Scientist: The target is a DUF1902 domain-containing protein from Streptosporangiaceae. Its site spans a helix, neighboring strands and loops, and the binder is an antibody Fv.

Target sequence: MTAHRLTFKVTRSRALDTGEDVWVALAVGAPGSVSGESLAELVEEVEAVKHFCLGLPKETPVSVEYVYELPGLPQDVLTSYRRERAHLDESARAIAVRLREAGLSERDSAMLLDVPESRTDLLERSA

Starting binder: VH: QVQLVESGPGRVKPSQTLSLTCTVSGDSISKNRRIWNWIRQPAGKELEWIGRIFANGFPQYNPSLKSRVTISVDRSKNEFSLTLNSVTAADTAVYFCGRFVPQKGIDYWGQGTLVTVSS VL: AIQMTQSPSTLSASVGDRVTITCRASQDVYKYLAWYQQKPGKAPKLLIYDADSLESGVPTRFSGSGSGTEFTLTISSLQPDDFASYYCQQYRRQVTFGRGTKVEIK

A model of the two together, with the target as the first chain:
Amino acid sequence: MTAHRLTFKVTRSRALDTGEDVWVALAVGAPGSVSGESLAELVEEVEAVKHFCLGLPKETPVSVEYVYELPGLPQDVLTSYRRERAHLDESARAIAVRLREAGLSERDSAMLLDVPESRTDLLERSA
Amino acid sequence: QVQLVESGPGRVKPSQTLSLTCTVSGDSISKNRRIWNWIRQPAGKELEWIGRIFANGFPQYNPSLKSRVTISVDRSKNEFSLTLNSVTAADTAVYFCGRFVPQKGIDYWGQGTLVTVSS
Amino acid sequence: AIQMTQSPSTLSASVGDRVTITCRASQDVYKYLAWYQQKPGKAPKLLIYDADSLESGVPTRFSGSGSGTEFTLTISSLQPDDFASYYCQQYRRQVTFGRGTKVEIK
Repeated sequence: MTAHRLTFKVTRSRALDTGEDVWVALAVGAPGSVSGESLAELVEEVEAVKHFCLGLPKETPVSVEYVYELPGLPQDVLTSYRRERAHLDESARAIAVRLREAGLSERDSAMLLDVPESRTDLLERSA
Repeated sequence: QVQLVESGPGRVKPSQTLSLTCTVSGDSISKNRRIWNWIRQPAGKELEWIGRIFANGFPQYNPSLKSRVTISVDRSKNEFSLTLNSVTAADTAVYFCGRFVPQKGIDYWGQGTLVTVSS
Repeated sequence: AIQMTQSPSTLSASVGDRVTITCRASQDVYKYLAWYQQKPGKAPKLLIYDADSLESGVPTRFSGSGSGTEFTLTISSLQPDDFASYYCQQYRRQVTFGRGTKVEIK
């Protein structure tokens, strides 16, 4: 079982026909490019074409890595922030498990963890 | 309604450069999931893929033609073009442009333009 | 490059016949295969994509099947409008067309 990886380099650019600022993703080492007005739209477009870019069947698992290149923001600053947030989220999930085993509601658990109830990714146990 | 129209000279002398333009209407050349193709067909013969260009301007070429072929875009005119260098009589064909959608194939074709290579 | 072998090169048939055209890829193309119809002096028209998906506006007598390296186009009951040339095309890696099958009136 081979893990398939595809990297997209993501930049802000000016659309050549309209002059509007857009997000652009360029596949690294494979053909393929997409654009979007938002990062959410860009990610949807990448997910729609990732198998085509690699010449793989649609059911094949493909891990997409994004490398953001923004003027005035070094890549390691954003990476460090994301790593620290992931660590904090992992701790919150571990505590939420213990609170759930103690019989607390998600609402009370959210209050103890000082997180919004909307953070169901932290408060609910994944199967 | 999407339309593709090929244009360019109908006759080119041997050893010269063939240049064609595909004008796109009813769609934008810069839209996502659009890949723009050139295909040719000599009289009574098979379809031959020449190459394509992705929305970001990244081209791919048929290996048999790669040394002589350039495909490019002019986004201000909503057009993409084909240049084929050092032509011979073997390059005489009907040339088509086409819109490819990655999970659908070439769904719109131009009507084709005949290019004859002769003295 | 992925080679596409299409057979037969010419097929004679009568209106109402069931017609089957085959296409073989030299490498696995999964379901990244399309079929086109071309009439003399006209551009090709897309019939089938993803090996077995019917393009909008194409009559249901056309169907495609196969995956990997072996594919078929079937016309269940040939109509007068169906006398034409048919091409398969892989799009897993770059683009390669089959050599075509001419369907002629018997």

Colleague: The structures and binding effects here are all computed, not measured. Binder residues carry VH or VL, and unprefixed ones belong to the target. Numbering runs sequentially along each chain, without an antibody scheme. Each round is compared with the reference, the best design so far.

Scientist: The first replacement is VH S30G, in CDR-H1, where the serine has no lasting target contact. What does it do to binding?

Colleague: Nothing notable; predicted binding holds steady, and the reference stays. Glycine makes no lasting contact either, which probably explains the tolerance.

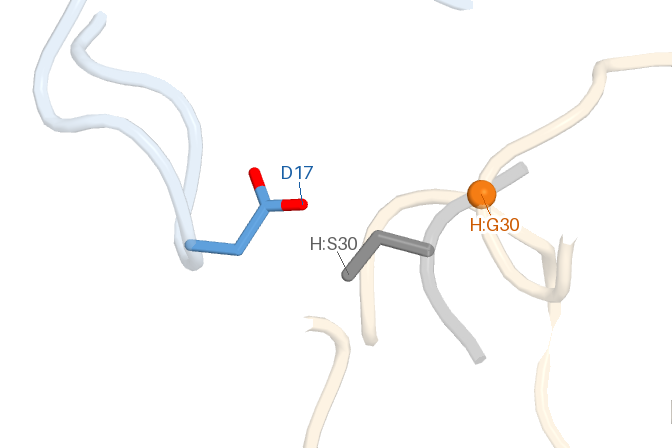
VH S30G with target D17, showing the old side chain in gray, the new in orange and the target's residues in blue. Here and below, any dashes link polar atoms that lie close in one sampled model; the text follows the consensus of the predictions, so the two can differ.

Scientist: Nearby, VH S28 only grazes D17. With VH S28K, is binding tightened or loosened?

Colleague: Seemingly neither, in the model, so serine stays. Lysine also just grazes D17, forming no salt bridge despite the opposite charges.

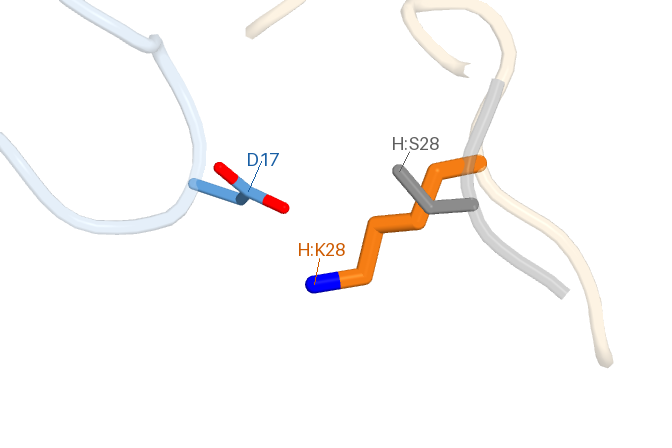
VH S28K with target D17.

Scientist: VL Y30, in CDR-L1, rests against the loop residues G55, L56 and P57. What is the expected effect of VL Y30F?

Colleague: Essentially none is expected, and tyrosine stays. Phenylalanine touches the same residues, suggesting the hydroxyl is dispensable.

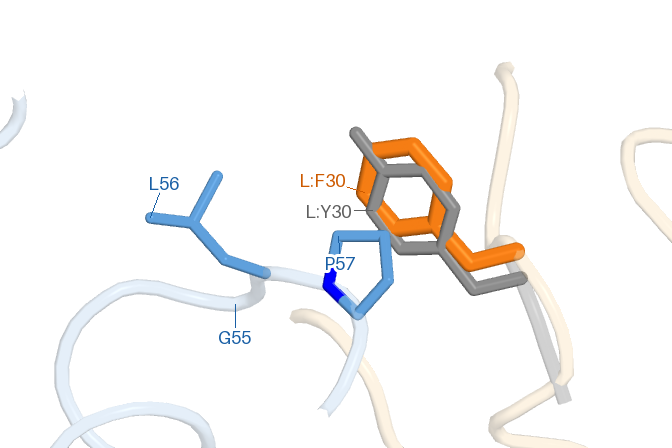
VL Y30F with target G55, L56 and P57.

Scientist: VH Q103, in CDR-H3, hydrogen-bonds to the backbone of A48 in the helix. Is VH Q103Y a help, a hindrance or neither?

Colleague: A large predicted help, and it becomes the reference. Tyrosine hydrogen-bonds to the backbones of A48, H51 and F52 and lies against V49, H51, F52 and K58. Its ring and hydroxyl apparently engage the helix end and following loop together, outweighing some packing lost at VH R33 and VL Y30.

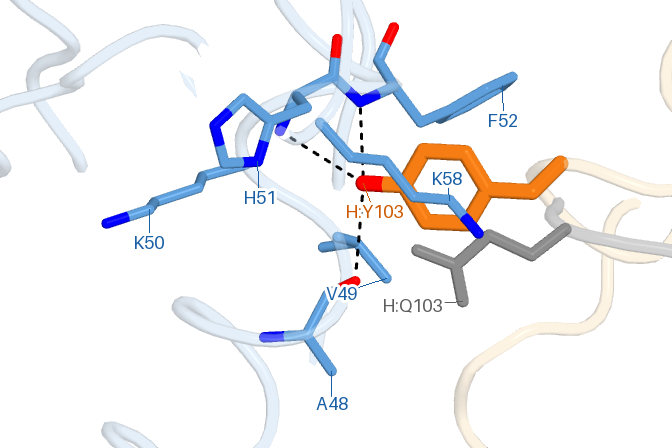
VH Q103Y with target A48, V49, H51, F52 and K58.

Scientist: VH R33, in CDR-H1, forms a salt bridge with E45 on the helix. Which direction does binding move with VH R33N?

Colleague: Sharply downward in the prediction, so arginine stays. Asparagine loses hold of the target, although VH N32 gains contact with S35. A short, neutral side chain presumably cannot replace the charge pair.

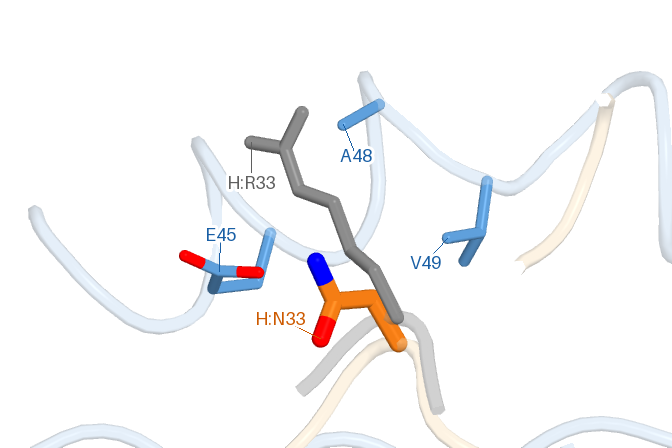
VH R33N with target E45, A48 and V49.

Scientist: VL Y32, in CDR-L1, sits against G55 and L56 and hydrogen-bonds to the L56 backbone. Is VL Y32F bad news?

Colleague: Neither good nor bad, as modelled, and the reference is unchanged. Phenylalanine keeps the packing without the hydrogen bond, so that bond seems to add little.

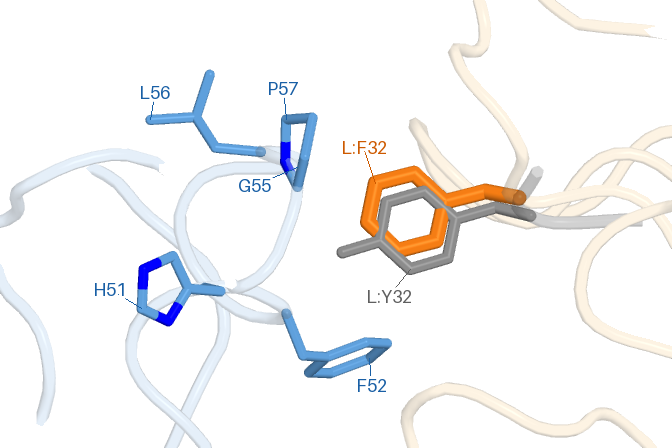
VL Y32F with target G55, L56 and their neighbors.

Scientist: What does VL Y32V do, replacing that same tyrosine against G55 and L56?

Colleague: It weakens predicted binding and is dropped. Valine makes no sustained contact. Since phenylalanine is tolerated, the likely need is a side chain large enough to reach the loop, as an aromatic ring is.

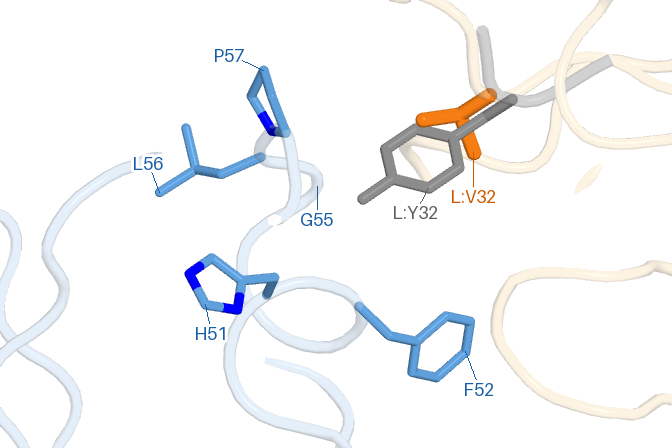
VL Y32V with target G55, L56 and their neighbors.

Scientist: VH F58, in CDR-H2, touches L26 on a strand, and VH P102, in CDR-H3, touches F52. With VH F58V/P102V, is binding tightened or loosened?

Colleague: Tightened, by the look of the model, and both enter the reference. VH V58 gives up steady contact with L26, while VH V102 still meets F52. The contacts don't explain the gain. Removing proline may let the loop settle better, but neither replacement can be credited alone.

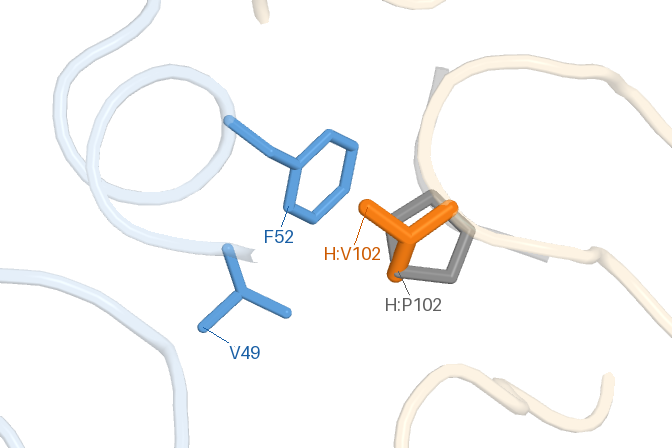
VH P102V with target V49 and F52.

Scientist: VH N32, in CDR-H1, touches V34 and E45 and hydrogen-bonds to the S35 backbone. VH R52, in CDR-H2, only brushes the target's F52. What should I expect from VH N32R/R52F?

Colleague: It is expected to diminish binding greatly, so neither is kept. VH R32 forms a salt bridge with E45 but leaves V34 and S35, while VH F52 remains marginal. Packing also shifts around P31 and the G55 loop. Losing the hold on the strand may cost more than the new bridge repays, though either replacement could be responsible.

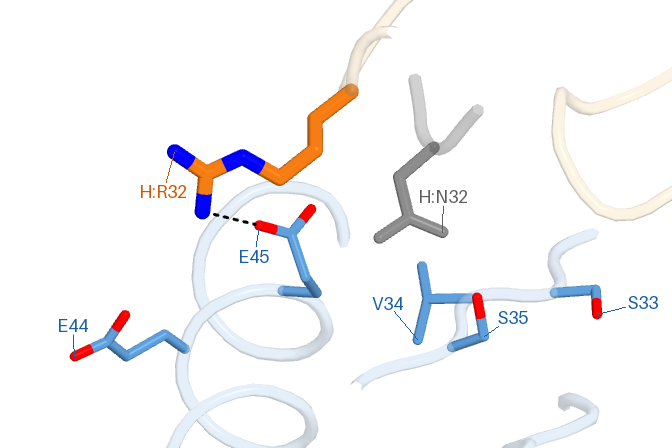
VH N32R with target V34, S35 and E45.

Scientist: VH F100 and VH V102, in CDR-H3, both press against F52. Your verdict on VH F100W/V102Y?

Colleague: A major hindrance, by prediction, and the reference stands. Both new rings touch F52, as VH F54 now does, and VH Y102 reaches V49 while VH Y103 loses it. I suspect crowding against the helix, but can't assign it to either ring.

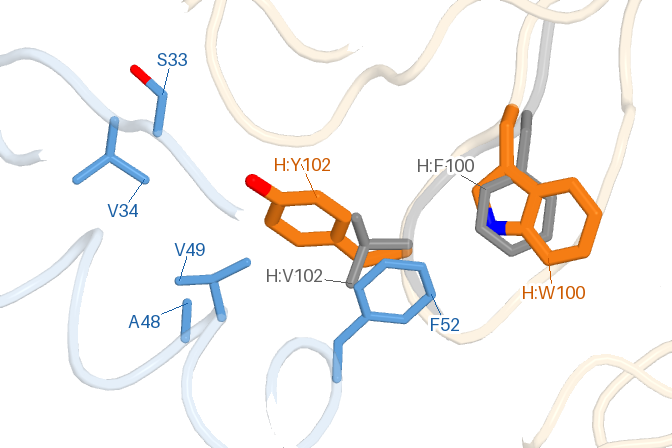
VH F100W/V102Y with target A48, V49 and F52.

Scientist: In CDR-H2, VH F54 covers P31 and G32, and VH N56 touches S33. Which way does binding move with VH F54I/N56G?

Colleague: Nowhere; computed binding stays flat, and the pair is left out. Isoleucine shifts to G32 and S33, glycine scarcely reaches the target, and VH Q60 picks up P31. The redistributed contacts may roughly balance.

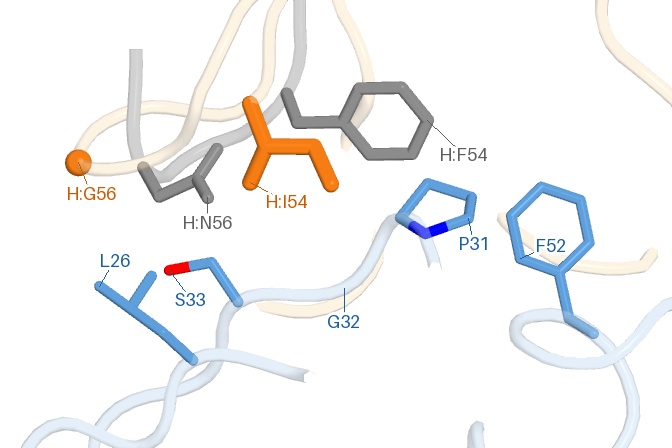
VH F54I/N56G with target L26, P31, G32 and S33.

Scientist: VH Y103 bonds to the helix backbone and lies against V49, H51, F52 and K58. Is VH Y103D bad news?

Colleague: No, it is predicted to be neutral, and tyrosine stays. Aspartate loses the helix contacts but forms a salt bridge with K58, while VL Y32 picks up F52 and the H51 backbone. These gains plausibly compensate. Tyrosine and aspartate both engage K58, which the original glutamine does not, so that may matter more than having a ring.

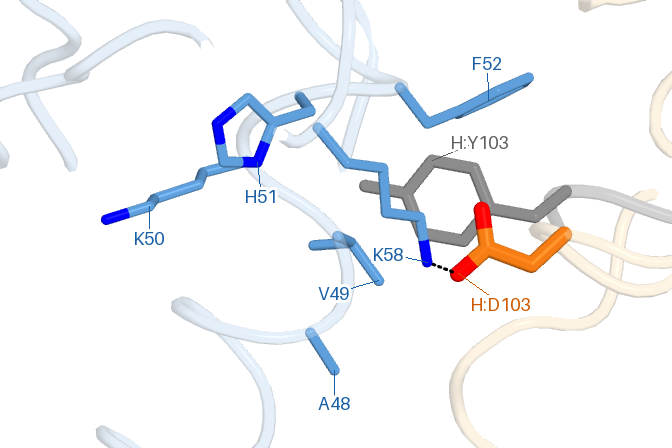
VH Y103D with target A48, H51, F52 and K58.

Scientist: Back to VH F54, over P31 and G32. What does VH F54W do to binding?

Colleague: It strengthens predicted binding and joins the reference. Tryptophan keeps those contacts and adds S33 and F52, while VH N56 gains V24 and VH Q60 gains P31. The larger ring seems to span from loop to helix better than phenylalanine or isoleucine.

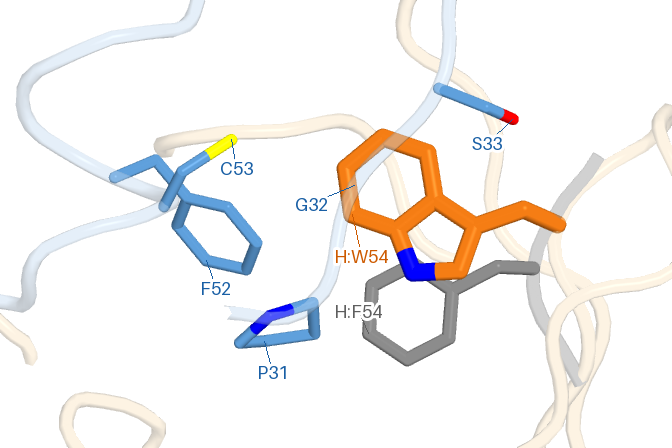
VH F54W with target P31, G32, S33 and F52.

Scientist: VL D50, in CDR-L2, has a salt bridge to K58, and VL R93, in CDR-L3, hydrogen-bonds to the L54 backbone. Does VL D50W/R93G tighten or loosen binding?

Colleague: Neither, going by the prediction, so the pair isn't adopted. Both polar interactions disappear, but tryptophan lies against K58 and VL Y32 gains a hydrogen bond to the H51 backbone. Those may offset the losses, though the individual effects are unresolved.

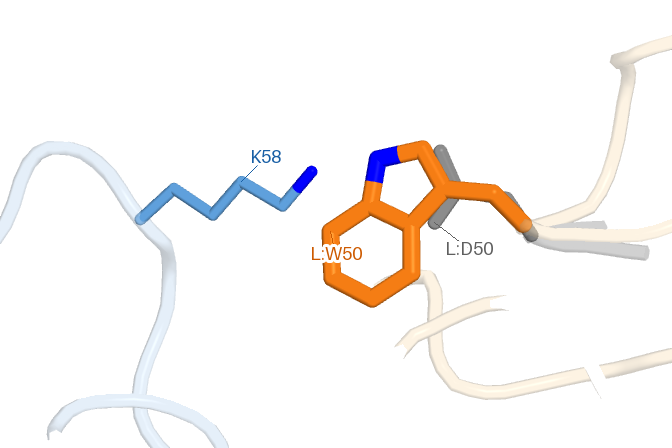
VL D50W with target K58.

Scientist: VH N56 now touches V24 and S33 and hydrogen-bonds to S33 and S35. What is the expected effect of VH N56E?

Colleague: No real change is expected, and asparagine stays. Glutamate lies across V24, L26 and S33 without those hydrogen bonds. Its extra length may trade polar bonding for packing about evenly.

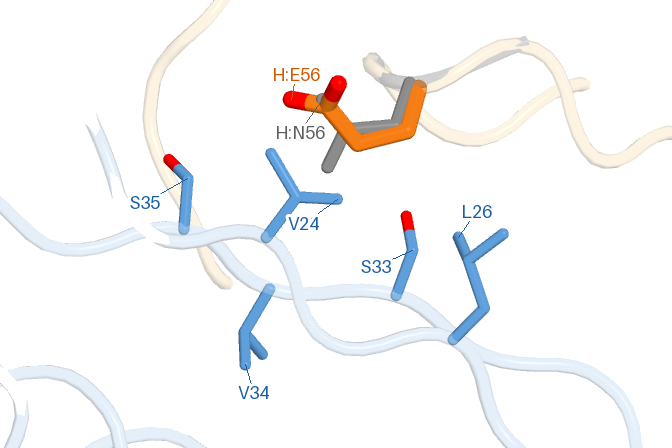
VH N56E with target V24, L26, S33 and S35.

Scientist: VH V58 only skims L26, G32 and S33. Is VH V58T a help or a hindrance?

Colleague: Neither, really, in the model, so valine stays. The similarly shaped threonine has no persistent contact, and VH N56 loses its hydrogen bond to S33. This edge position seems to tolerate the added polarity.

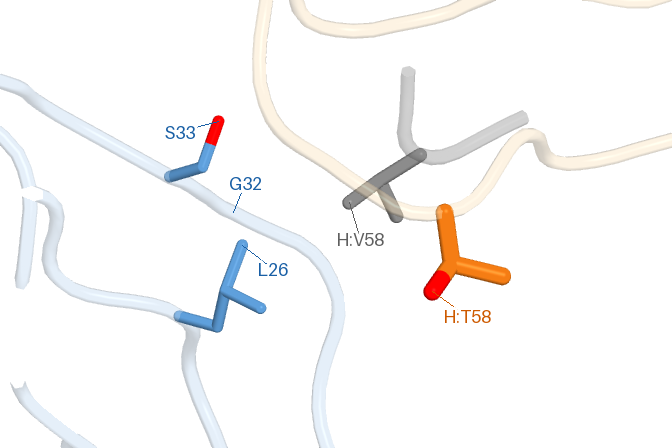
VH V58T with target L26, G32 and S33.

Scientist: Which design comes out best overall?

Colleague: The one carrying VH F54W/F58V/P102V/Q103Y, with VL unchanged. It is predicted to bind far better than the start, and its interface is modelled with confidence.

Final binder: VH: QVQLVESGPGRVKPSQTLSLTCTVSGDSISKNRRIWNWIRQPAGKELEWIGRIWANGVPQYNPSLKSRVTISVDRSKNEFSLTLNSVTAADTAVYFCGRFVVYKGIDYWGQGTLVTVSS VL: AIQMTQSPSTLSASVGDRVTITCRASQDVYKYLAWYQQKPGKAPKLLIYDADSLESGVPTRFSGSGSGTEFTLTISSLQPDDFASYYCQQYRRQVTFGRGTKVEIK

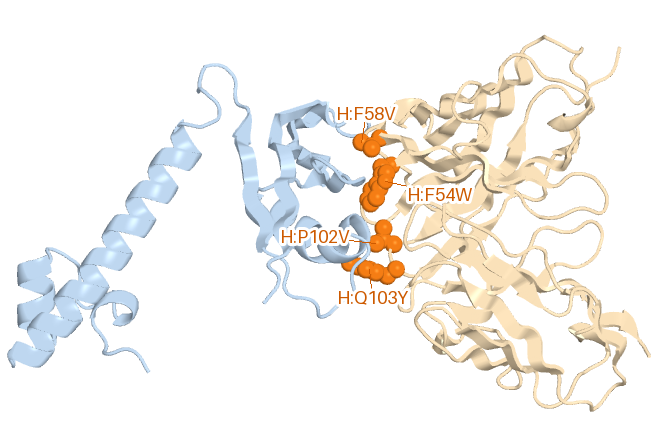
The final complex, with the target pale blue, the binder pale orange and side chains differing from the start as orange spheres.

Scientist: So what does this target want from a binder?

Colleague: The predictions favor a hydrophobic cradle around the target's F52, made of VH I35, VH F100, VH V102 and VH W54, whose broad ring also covers P31 through S33. The support for VH V102 comes jointly with VH V58. At VH 103 they favor a side chain that engages K58, either tyrosine, which also grips the helix, or aspartate. On the flanks, they favor VH R33 paired with E45 and an aromatic ring at VL 32 against G55 and L56.

They argue against losing that arginine's salt bridge or shrinking VL 32 to valine. They also disfavor enlarging VH 100 and VH 102 together, and the pair VH N32R/R52F, which gives up the asparagine's hydrogen bond to the S35 backbone.